Designing a minibinder against the MPN domain of Glov_0523

The chemical problem at this site was to cover exposed hydrophobic side chains while accommodating the charged groups beside them. The target, the MPN domain of the UPF0758 protein Glov_0523 from Trichlorobacter lovleyi, offered two helical stretches where valine, leucine and isoleucine lay among arginines and glutamates. The structures and the shifts in binding described here all came from computation, and none was checked by experiment.

Target sequence: RFTSPAQVFDFFHHELRDNRKELFLTLLLDGKNRITRKVQVSEGSLNQSIVHPREVFAPAVRESAAAVIFIHNHPSGDPAPSREDHEITRRLNEAGEILGIKVLDHIIIGDGAYFSFVESGLL

Starting 69-residue minibinder: SRIEREARRIANNPGLQRYQEAHGIAGLRRILGELLGVPEAEDPEAHVDMSALRERILELARELARRAQ

Backbone model:
């Protein structure tokens, strides 16, 4: 069911665009690439220490997810990743490798635009 | 049980050995401490083998599976 970052953007853009706070979401996928669950990991403070790999992957382990996609929004409207976004993406990808749960992409939602780490060659 | 089966699958997943082969036992230990849960109380230079690390991953996977969110 997951086919592209644009699909994810189209599906979640309106839900996330109007938030003034940064939300971080994990999409859980099964072995047939179907999105089975959306889990909100954080809301509010833009403190990057709140997005911790242990807490991010707990639902994926509990639900036996084969893969995950990460989504968050930038209330500024600019989807470009910050240095912190790059760092947490690398850490989460490494955690996924150790846990055997594939990180398919990290998608940052802005105002009418998105950034995909996979499309940019960074995953 | 379901929790135990999932934890064992994670502890035995092939990516763990591939990561250890690329970064060594010390690298795997460090990443486990930093990324999945940090016990900074242990001597970071203490000798640890792969069997001990798999046991820690098994315990972590059980803990994560029990933390229904």
């Amino acid at each position: 069911r997951f086919t592209s970052p644009a699909q994810v953007f189209d599906f979640f853009h309106h839900e996330l665009r109007d938030n003034r706070k940064e939300l971080f979401l994990t999409l859980l996928l099964d072995g047939k690439n179907r999105i089975t669950r959306k889990v909100q990991v954080s809301e509010g403070s833009l403190n990057q220490s709140i997005v911790h790999p242990r807490e991010v992957f707990a639902p994926a382990v509990r639900e036996s997810a084969a893969a995950v996609i990460f989504i968050h929004n930038h209330p500024s409207g600019d989807p470009a990743p910050s240095r912190e976004d790059h760092e947490i993406t690398r850490r989460l990808n490494e955690a996924g490798e150790i846990l055997g749960i594939k990180v398919l992409d990290h998608i940052i939602i802005g105002d009418g635009a998105y950034f995909s780490f996979v499309e940019s060659g960074l995953l | 049980s379901r929790i135990e089966r999932e934890a064992r699958r994670i502890a035995n997943n092939p990516g763990l050995q591939r990561y250890q082969e690329a970064h060594g036992i010390a690298g795997l230990r460090r990443i486990l401490g930093e990324l999945l849960g940090v016990p900074e109380a242990e001597d970071p230079e203490a000798h640890v083998d792969m069997s001990a690390l798999r046991e820690r991953i098994l315990e972590l996977a059980r803990e994560l599976a029990r933390r229904a969110q």

In the starting model, binder Leu16, Tyr19, Leu28, Ile31 and Ile57 surrounded target Ile98, while binder Glu63 and Arg67 formed salt bridges with target Arg54 and Glu55, respectively. Every change below was made in the binder, and each variant was built from and compared with the baseline, the best design up to that point.

1. Asparagine 13 to leucine, in a loop, was paired with alanine 61 to leucine in helix 4. The asparagine had hydrogen-bonded to the backbone of target Ile98 and rested on Gly100, while the alanine grazed target Val61. The substitutions sharply reduced predicted affinity, and no reliable pose emerged. Leucine's side chain cannot hydrogen-bond, which may have contributed.

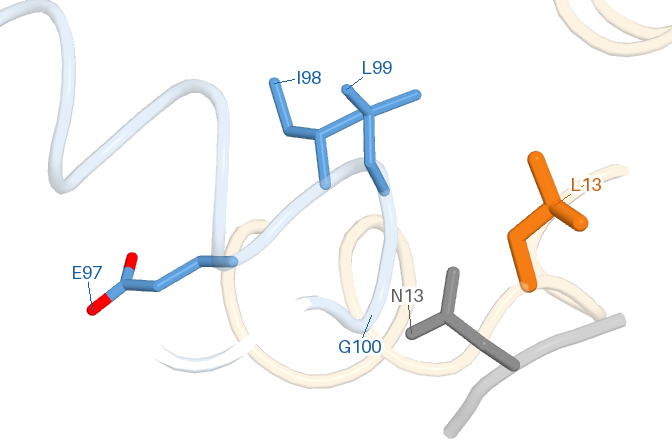
Asparagine 13 to leucine, overlaid on the earlier pose near target Ile98 and Gly100, with the old side chain gray, the new one orange and target residues blue. These views use one predicted model apiece and draw its polar contacts as dashes; the discussion ignores those that don't recur across predictions.

2. Isoleucine 10 to valine in helix 1 came with leucine 32 to tyrosine in helix 3. The isoleucine had lain against target Val61 and Leu99, and the leucine had brushed Ile98. When the binder took on both, its modelled engagement was impaired. The valine kept only target Leu99 and the tyrosine found no lasting partner, suggesting thinner hydrophobic coverage.

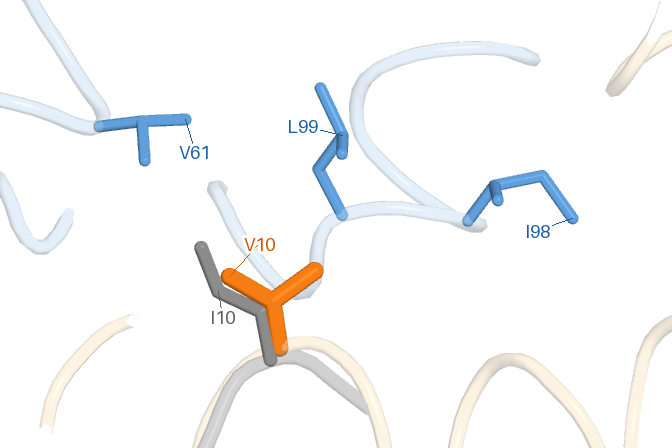
Isoleucine 10 to valine, beside target Val61, Ile98 and Leu99.

3. Isoleucine 10 to tryptophan altered the same contact with target Val61 and Leu99, while tyrosine 19 to methionine replaced a helix 2 ring resting on target Ile98. Here, predicted binding got much worse, and the binder could not be placed with confidence. The indole may have been too bulky, or the tyrosine may have been missed.

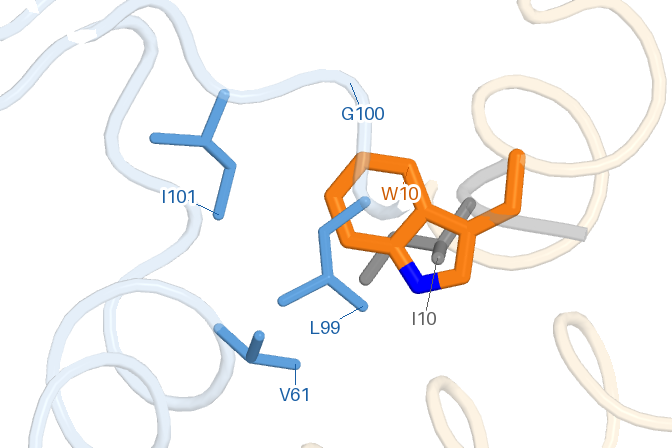
Isoleucine 10 to tryptophan, near target Val61, Leu99 and Ile101.

4. Leucine 35 to methionine in helix 3 accompanied glycine 37 to glutamine in the following loop. The leucine had sat on target Pro53, and the glycine had no consistent contact. The substitutions greatly enhanced predicted affinity, and this variant became the baseline. In a shifted pose, the methionine lay across target Ala95, Ile98 and Leu99, while the glutamine just reached Arg54. Binder Arg9 gained hydrogen bonds to the target backbone at Leu99 and Gly100, as did binder Asn13 at Glu97. In exchange, binder Leu28, Glu63 and Leu64 let go of target Ile98, Arg54 and Ala58, respectively. Flexible, unbranched methionine plausibly settled into the hydrophobic patch and brought the donors within reach of the helix end, although neither change was tested alone.

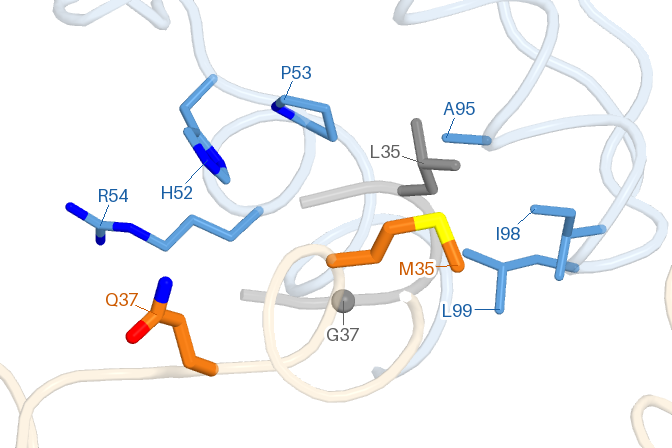
Leucine 35 to methionine and glycine 37 to glutamine, with the old binder overlaid on the new pose, near target Pro53, Arg54, Ala95, Ile98 and Leu99.

5. Tyrosine 19 to phenylalanine removed a hydroxyl from the ring on target Ile98, and glutamate 34 to phenylalanine replaced a helix 3 acid that skimmed target His52 and Arg54. With these changes, computed engagement was severely impaired, leaving no dependable pose. An aromatic ring may have suited that polar edge less well than a carboxylate.

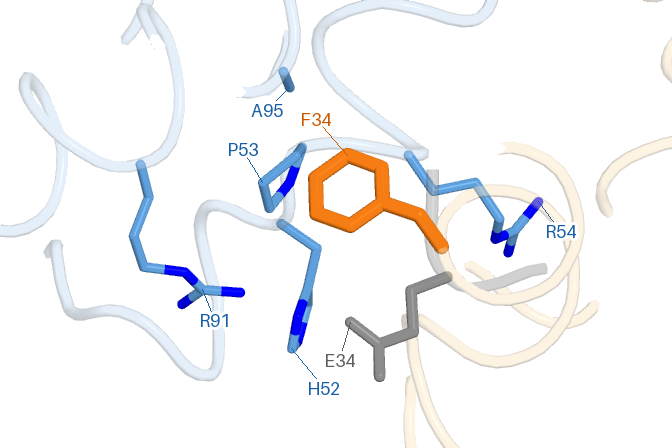
Glutamate 34 to phenylalanine, near target His52, Pro53 and Arg54.

6. Tyrosine 19 to isoleucine and methionine 35 to isoleucine replaced two neighbours of target Ile98, the methionine also covering Ala95 and Leu99. For this pair, predicted binding got worse. The binder moved, putting its Ile19 on target Glu97 and Ile98 and its Ile35 on target Pro53, Arg91 and Glu94. The backbone hydrogen bonds gained in variant 4 disappeared. A branched side chain at position 35 perhaps fitted the methionine's site poorly.

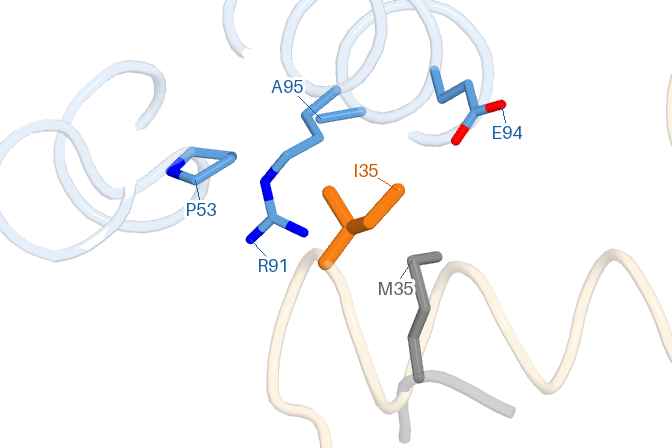
Methionine 35 to isoleucine, with the old binder overlaid on the new pose, near target Pro53, Arg91 and Glu94.

7. Proline 39 to tryptophan, in a loop, and leucine 53 to methionine, in helix 4, replaced residues that only grazed target Arg54 and Val61, respectively. The substitutions greatly reduced predicted affinity and left the pose uncertain. Such light contacts did not explain the loss, though the proline may have shaped the loop.

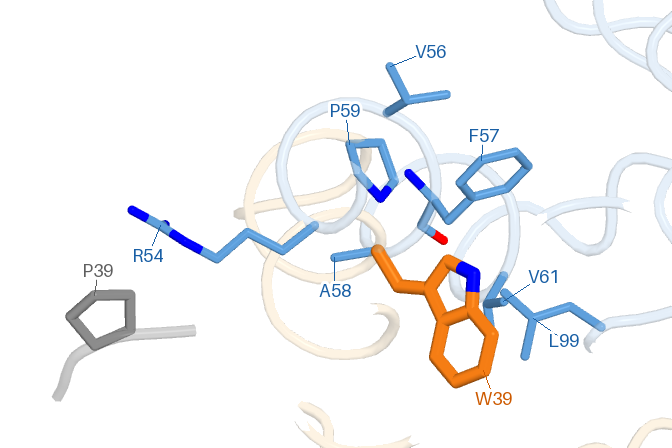
Proline 39 to tryptophan, overlaid on the earlier pose near target Arg54, Phe57 and Ala58.

8. Arginine 9 to phenylalanine in helix 1 was combined with leucine 36 to valine in helix 3. The arginine had bonded to the backbone of target Leu99 and Gly100, and the leucine had pressed against target Val61 and Leu99. Once the binder carried both, its modelled engagement was badly impaired, with no convincing placement. Lost hydrogen bond donors and a shorter hydrophobic reach could each have mattered.

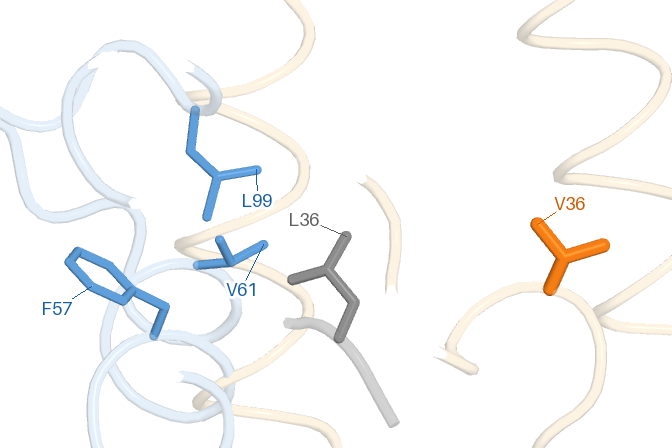
Leucine 36 to valine, overlaid on the earlier pose near target Phe57, Val61 and Leu99.

9. Arginine 2 to tyrosine in helix 1 went with glutamate 34 to valine. The arginine had lightly touched target Arg62, and the glutamate target His52 and Arg54. In this case, predicted binding got far worse and the pose was unresolved. The contacts offered little explanation, although both changes removed charges near polar parts of the target.

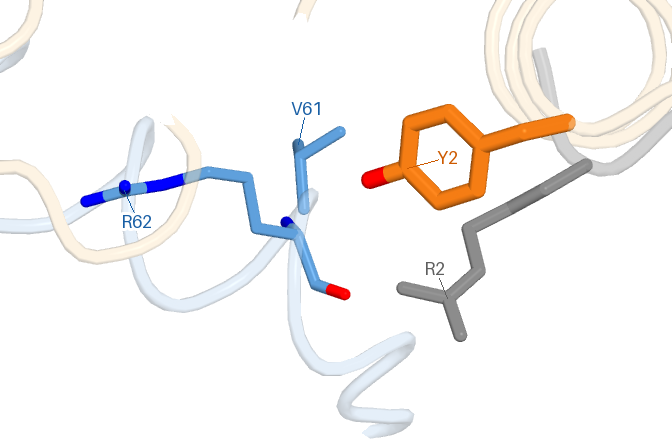
Arginine 2 to tyrosine, overlaid on the earlier pose near target Val61 and Arg62.

10. Valine 38 to proline altered a loop residue brushing target Ala58, and alanine 46 to glutamine a helix 4 residue seated against target Arg62. The substitutions reduced predicted affinity. The proline skimmed target Arg54 and Ala58, the glutamine scarcely met target Arg62, and binder Asp43 lost its salt bridge to that arginine. A looser hold on the arginine was a plausible cause.

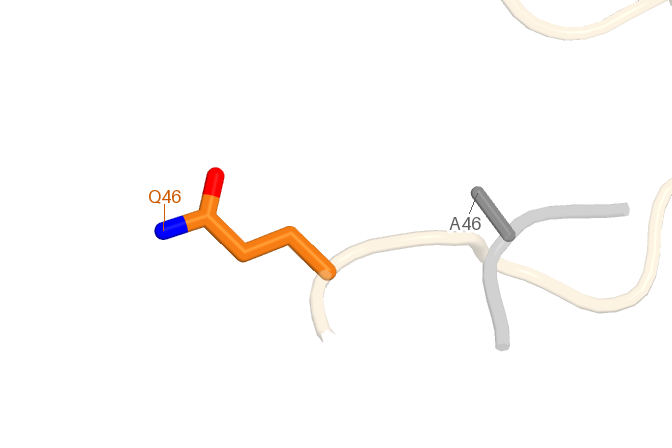
Alanine 46 to glutamine, with the old binder overlaid on the new pose and no target residue close enough to draw.

11. Asparagine 13 to tryptophan was joined by methionine 50 to glutamate in helix 4. The asparagine had bonded to the backbone of target Glu97 and Ile98, while the methionine lay on target Ala58 and Arg62. With both in place, expected engagement was heavily impaired, and no trustworthy pose remained. Tryptophan probably could not mimic the small amide, and glutamate put charge where nonpolar packing had been.

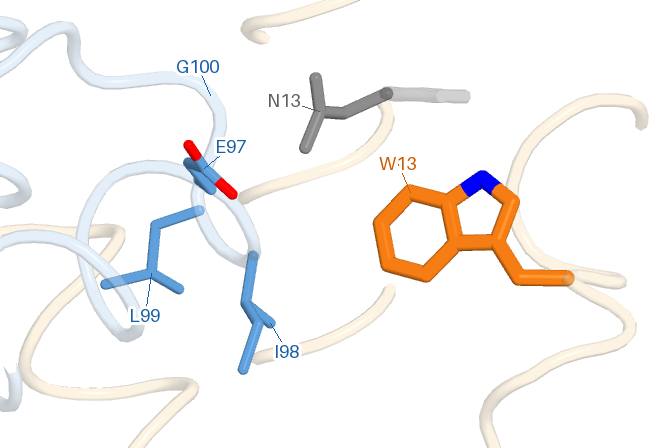
Asparagine 13 to tryptophan, overlaid on the earlier pose near target Glu97, Ile98 and Gly100.

12. Asparagine 13 to glycine removed that same amide, while leucine 36 to tryptophan enlarged the side chain on target Val61 and Leu99. As for this combination, predicted binding got worse. In a shifted pose, the tryptophan spread over target Pro53, Arg54, Phe57, Ala95, Ile98 and Leu99, but the glycine made no stable contact, binder Arg9 lost its backbone bonds and binder Leu16 left target Ile98. The ring's broad packing apparently did not make up for those losses.

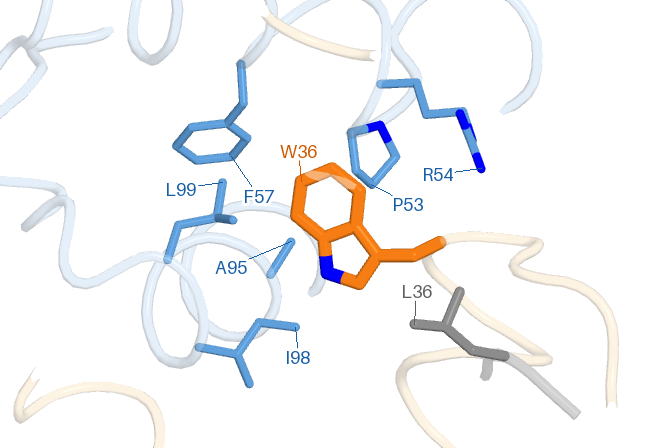
Leucine 36 to tryptophan, with the old binder overlaid on the new pose, near target Arg54, Phe57, Ile98 and Leu99.

13. Arginine 2 to valine replaced a glancing contact with target Arg62, and leucine 36 to isoleucine reshaped the side chain on target Val61 and Leu99. The substitutions steeply reduced predicted affinity, and the model gave no clear placement. Branching close to the backbone may have spoiled the packing or the helices, but the arginine's loss could also have been responsible.

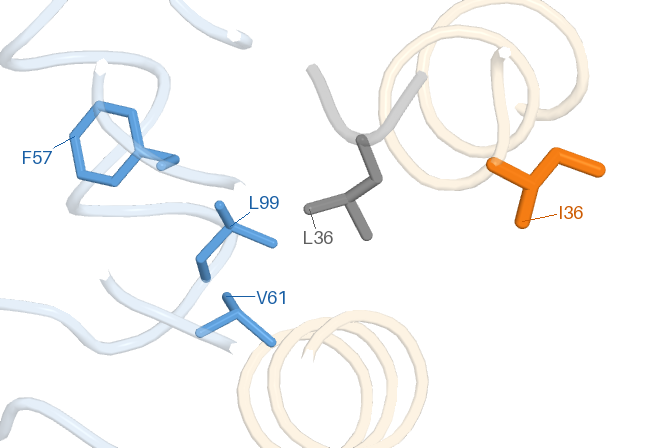
Leucine 36 to isoleucine, overlaid on the earlier pose near target Phe57, Val61 and Leu99.

14. Glutamate 34 to methionine and glutamine 37 to asparagine altered two residues at the fringe of target Arg54. When the binder took these on, its computed engagement was severely impaired, without a credible pose. The faint contacts left the cause unclear, though losing an acid near target Arg54 was a feature shared with variants 5 and 9.

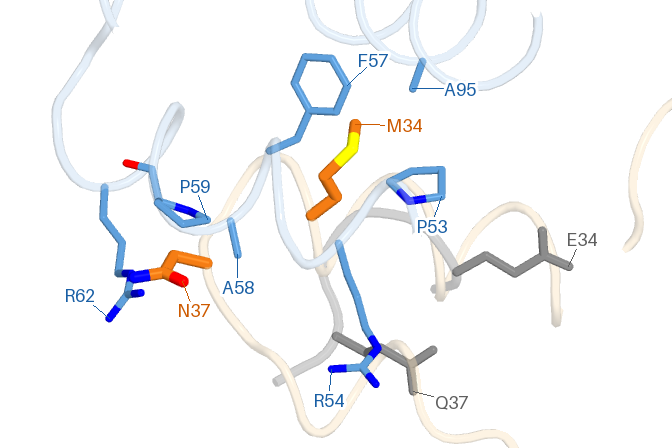
Glutamate 34 to methionine and glutamine 37 to asparagine, overlaid on the earlier pose near target Pro53, Arg54 and Ala58.

15. Glutamate 6 to valine in helix 1 came with leucine 32 to tyrosine. In the baseline, the glutamate grazed target Val61 and Ser64, and the leucine target Ile98 and Leu99. Here, predicted binding got much worse and the binder had no well-defined position. The contacts did not account for this, although the same tyrosine had appeared in variant 2.

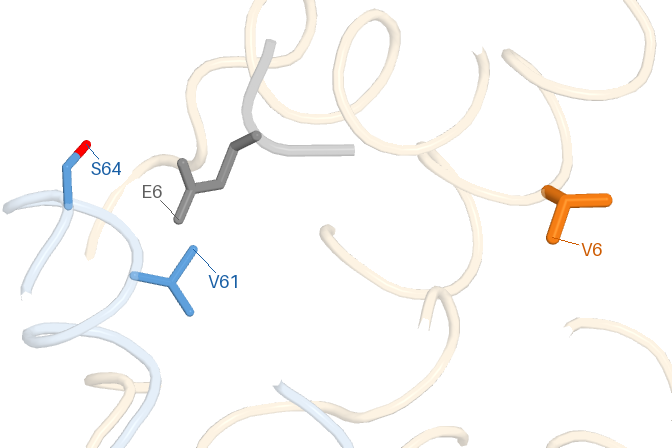
Glutamate 6 to valine, overlaid on the earlier pose near target Val61 and Ser64.

16. Glycine 33 to tyrosine and methionine 35 to glutamate both fell in helix 3. The glycine had no regular partner, whereas the methionine covered target Ala95, Ile98 and Leu99. The substitutions reduced predicted affinity. The tyrosine stayed unengaged, and a shift in pose took the glutamate to target Pro53, the Arg54 backbone and a salt bridge with Arg91. The hydrogen bonds gained in variant 4 were lost again, possibly because a carboxylate could not occupy the hydrophobic site.

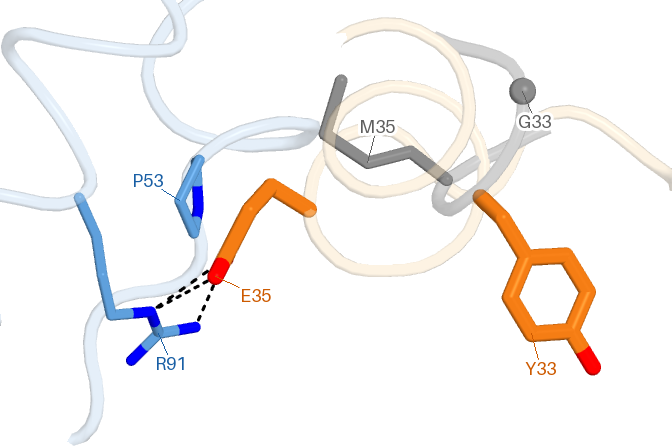
Methionine 35 to glutamate and glycine 33 to tyrosine, with the old binder overlaid on the new pose, near target Pro53 and Arg91.

17. Arginine 9 to methionine replaced the donor to the backbone of target Leu99 and Gly100, and leucine 32 to methionine a marginal contact with target Ile98 and Leu99. With two new methionines, modelled engagement was greatly impaired and the pose indeterminate. A thioether cannot donate the arginine's hydrogen bonds, which likely played a part.

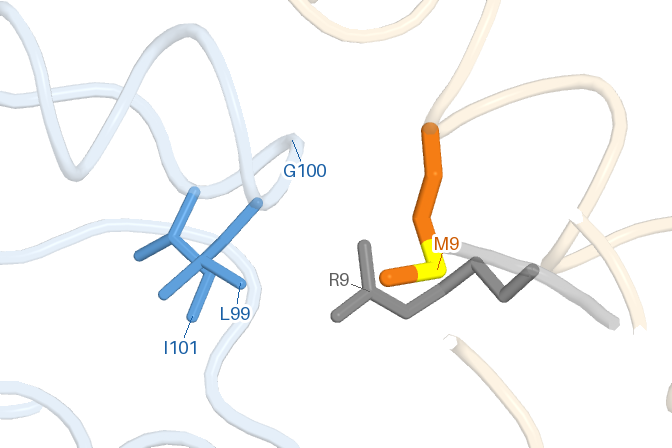
Arginine 9 to methionine, overlaid on the earlier pose near target Leu99, Gly100 and Ile101.

18. Arginine 9 to lysine kept a positive charge at the position bonded to target Leu99 and Gly100, while glutamine 37 to glutamate charged a residue brushing target Arg54. For these changes, predicted binding got far worse, with no reliable pose. Lysine may have lacked the guanidinium's ability to span neighbouring carbonyls, though the glutamate's share was unknown.

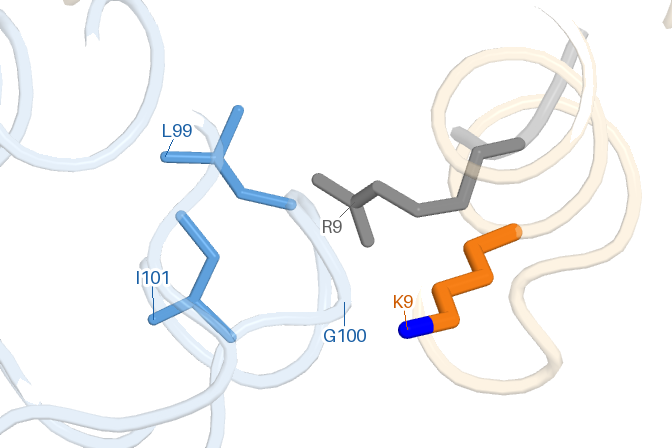
Arginine 9 to lysine, beside target Leu99, Gly100 and Ile101.

19. Aspartate 49 to glutamate and serine 51 to threonine altered two helix 4 residues with no persistent target contact. The substitutions enhanced predicted affinity, and this variant became the baseline. The glutamate formed a salt bridge with target Arg62, while the threonine remained unengaged. Binder Glu34 also gained a main-chain hydrogen bond to the backbone of target Arg54, and binder Leu36 reached target Phe57. An extra methylene probably brought the acid within range, although a contribution from the threonine could not be excluded.

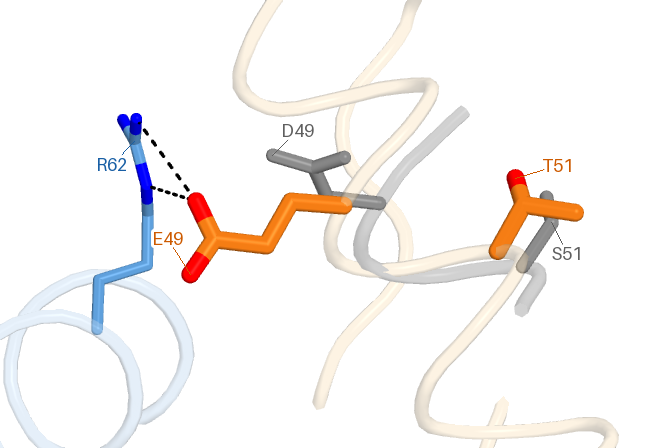
Aspartate 49 to glutamate and serine 51 to threonine, with target Arg62.

The best design overall was variant 19, which carried leucine 35 to methionine, glycine 37 to glutamine, aspartate 49 to glutamate and serine 51 to threonine. Its interface was modelled with confidence, and its predicted binding was far better than that of the starting design.

Final sequence: SRIEREARRIANNPGLQRYQEAHGIAGLRRILGEMLQVPEAEDPEAHVEMTALRERILELARELARRAQ

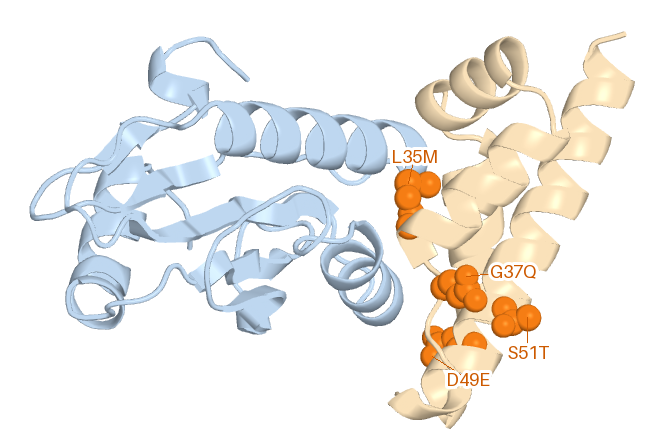
The whole final complex, with the target pale blue, the binder pale orange and side chains that differ from the start as orange spheres.

Since changes always came in pairs, preferences at single positions remained inferences. The predictions favored a hydrophobic centre, with flexible binder Met35 on target Ala95, Ile98 and Leu99, and binder Leu36 on target Phe57, Val61 and Leu99, supported by binder Ile10, Leu16, Tyr19 and Ile31. At one edge they favored hydrogen bond donors, binder Arg9 and Asn13, facing the target backbone from Glu97 to Gly100. Around target Arg62 they favored acids, binder Asp43 and Glu49, together with packing from binder Arg2, Ala46 and Met50, and near target Arg54 they favored keeping binder Glu34. They argued against replacing either donor, putting branching or charge at binder position 35, reshaping binder Ile10 or Leu36, and assuming that a residue with little contact was free to change.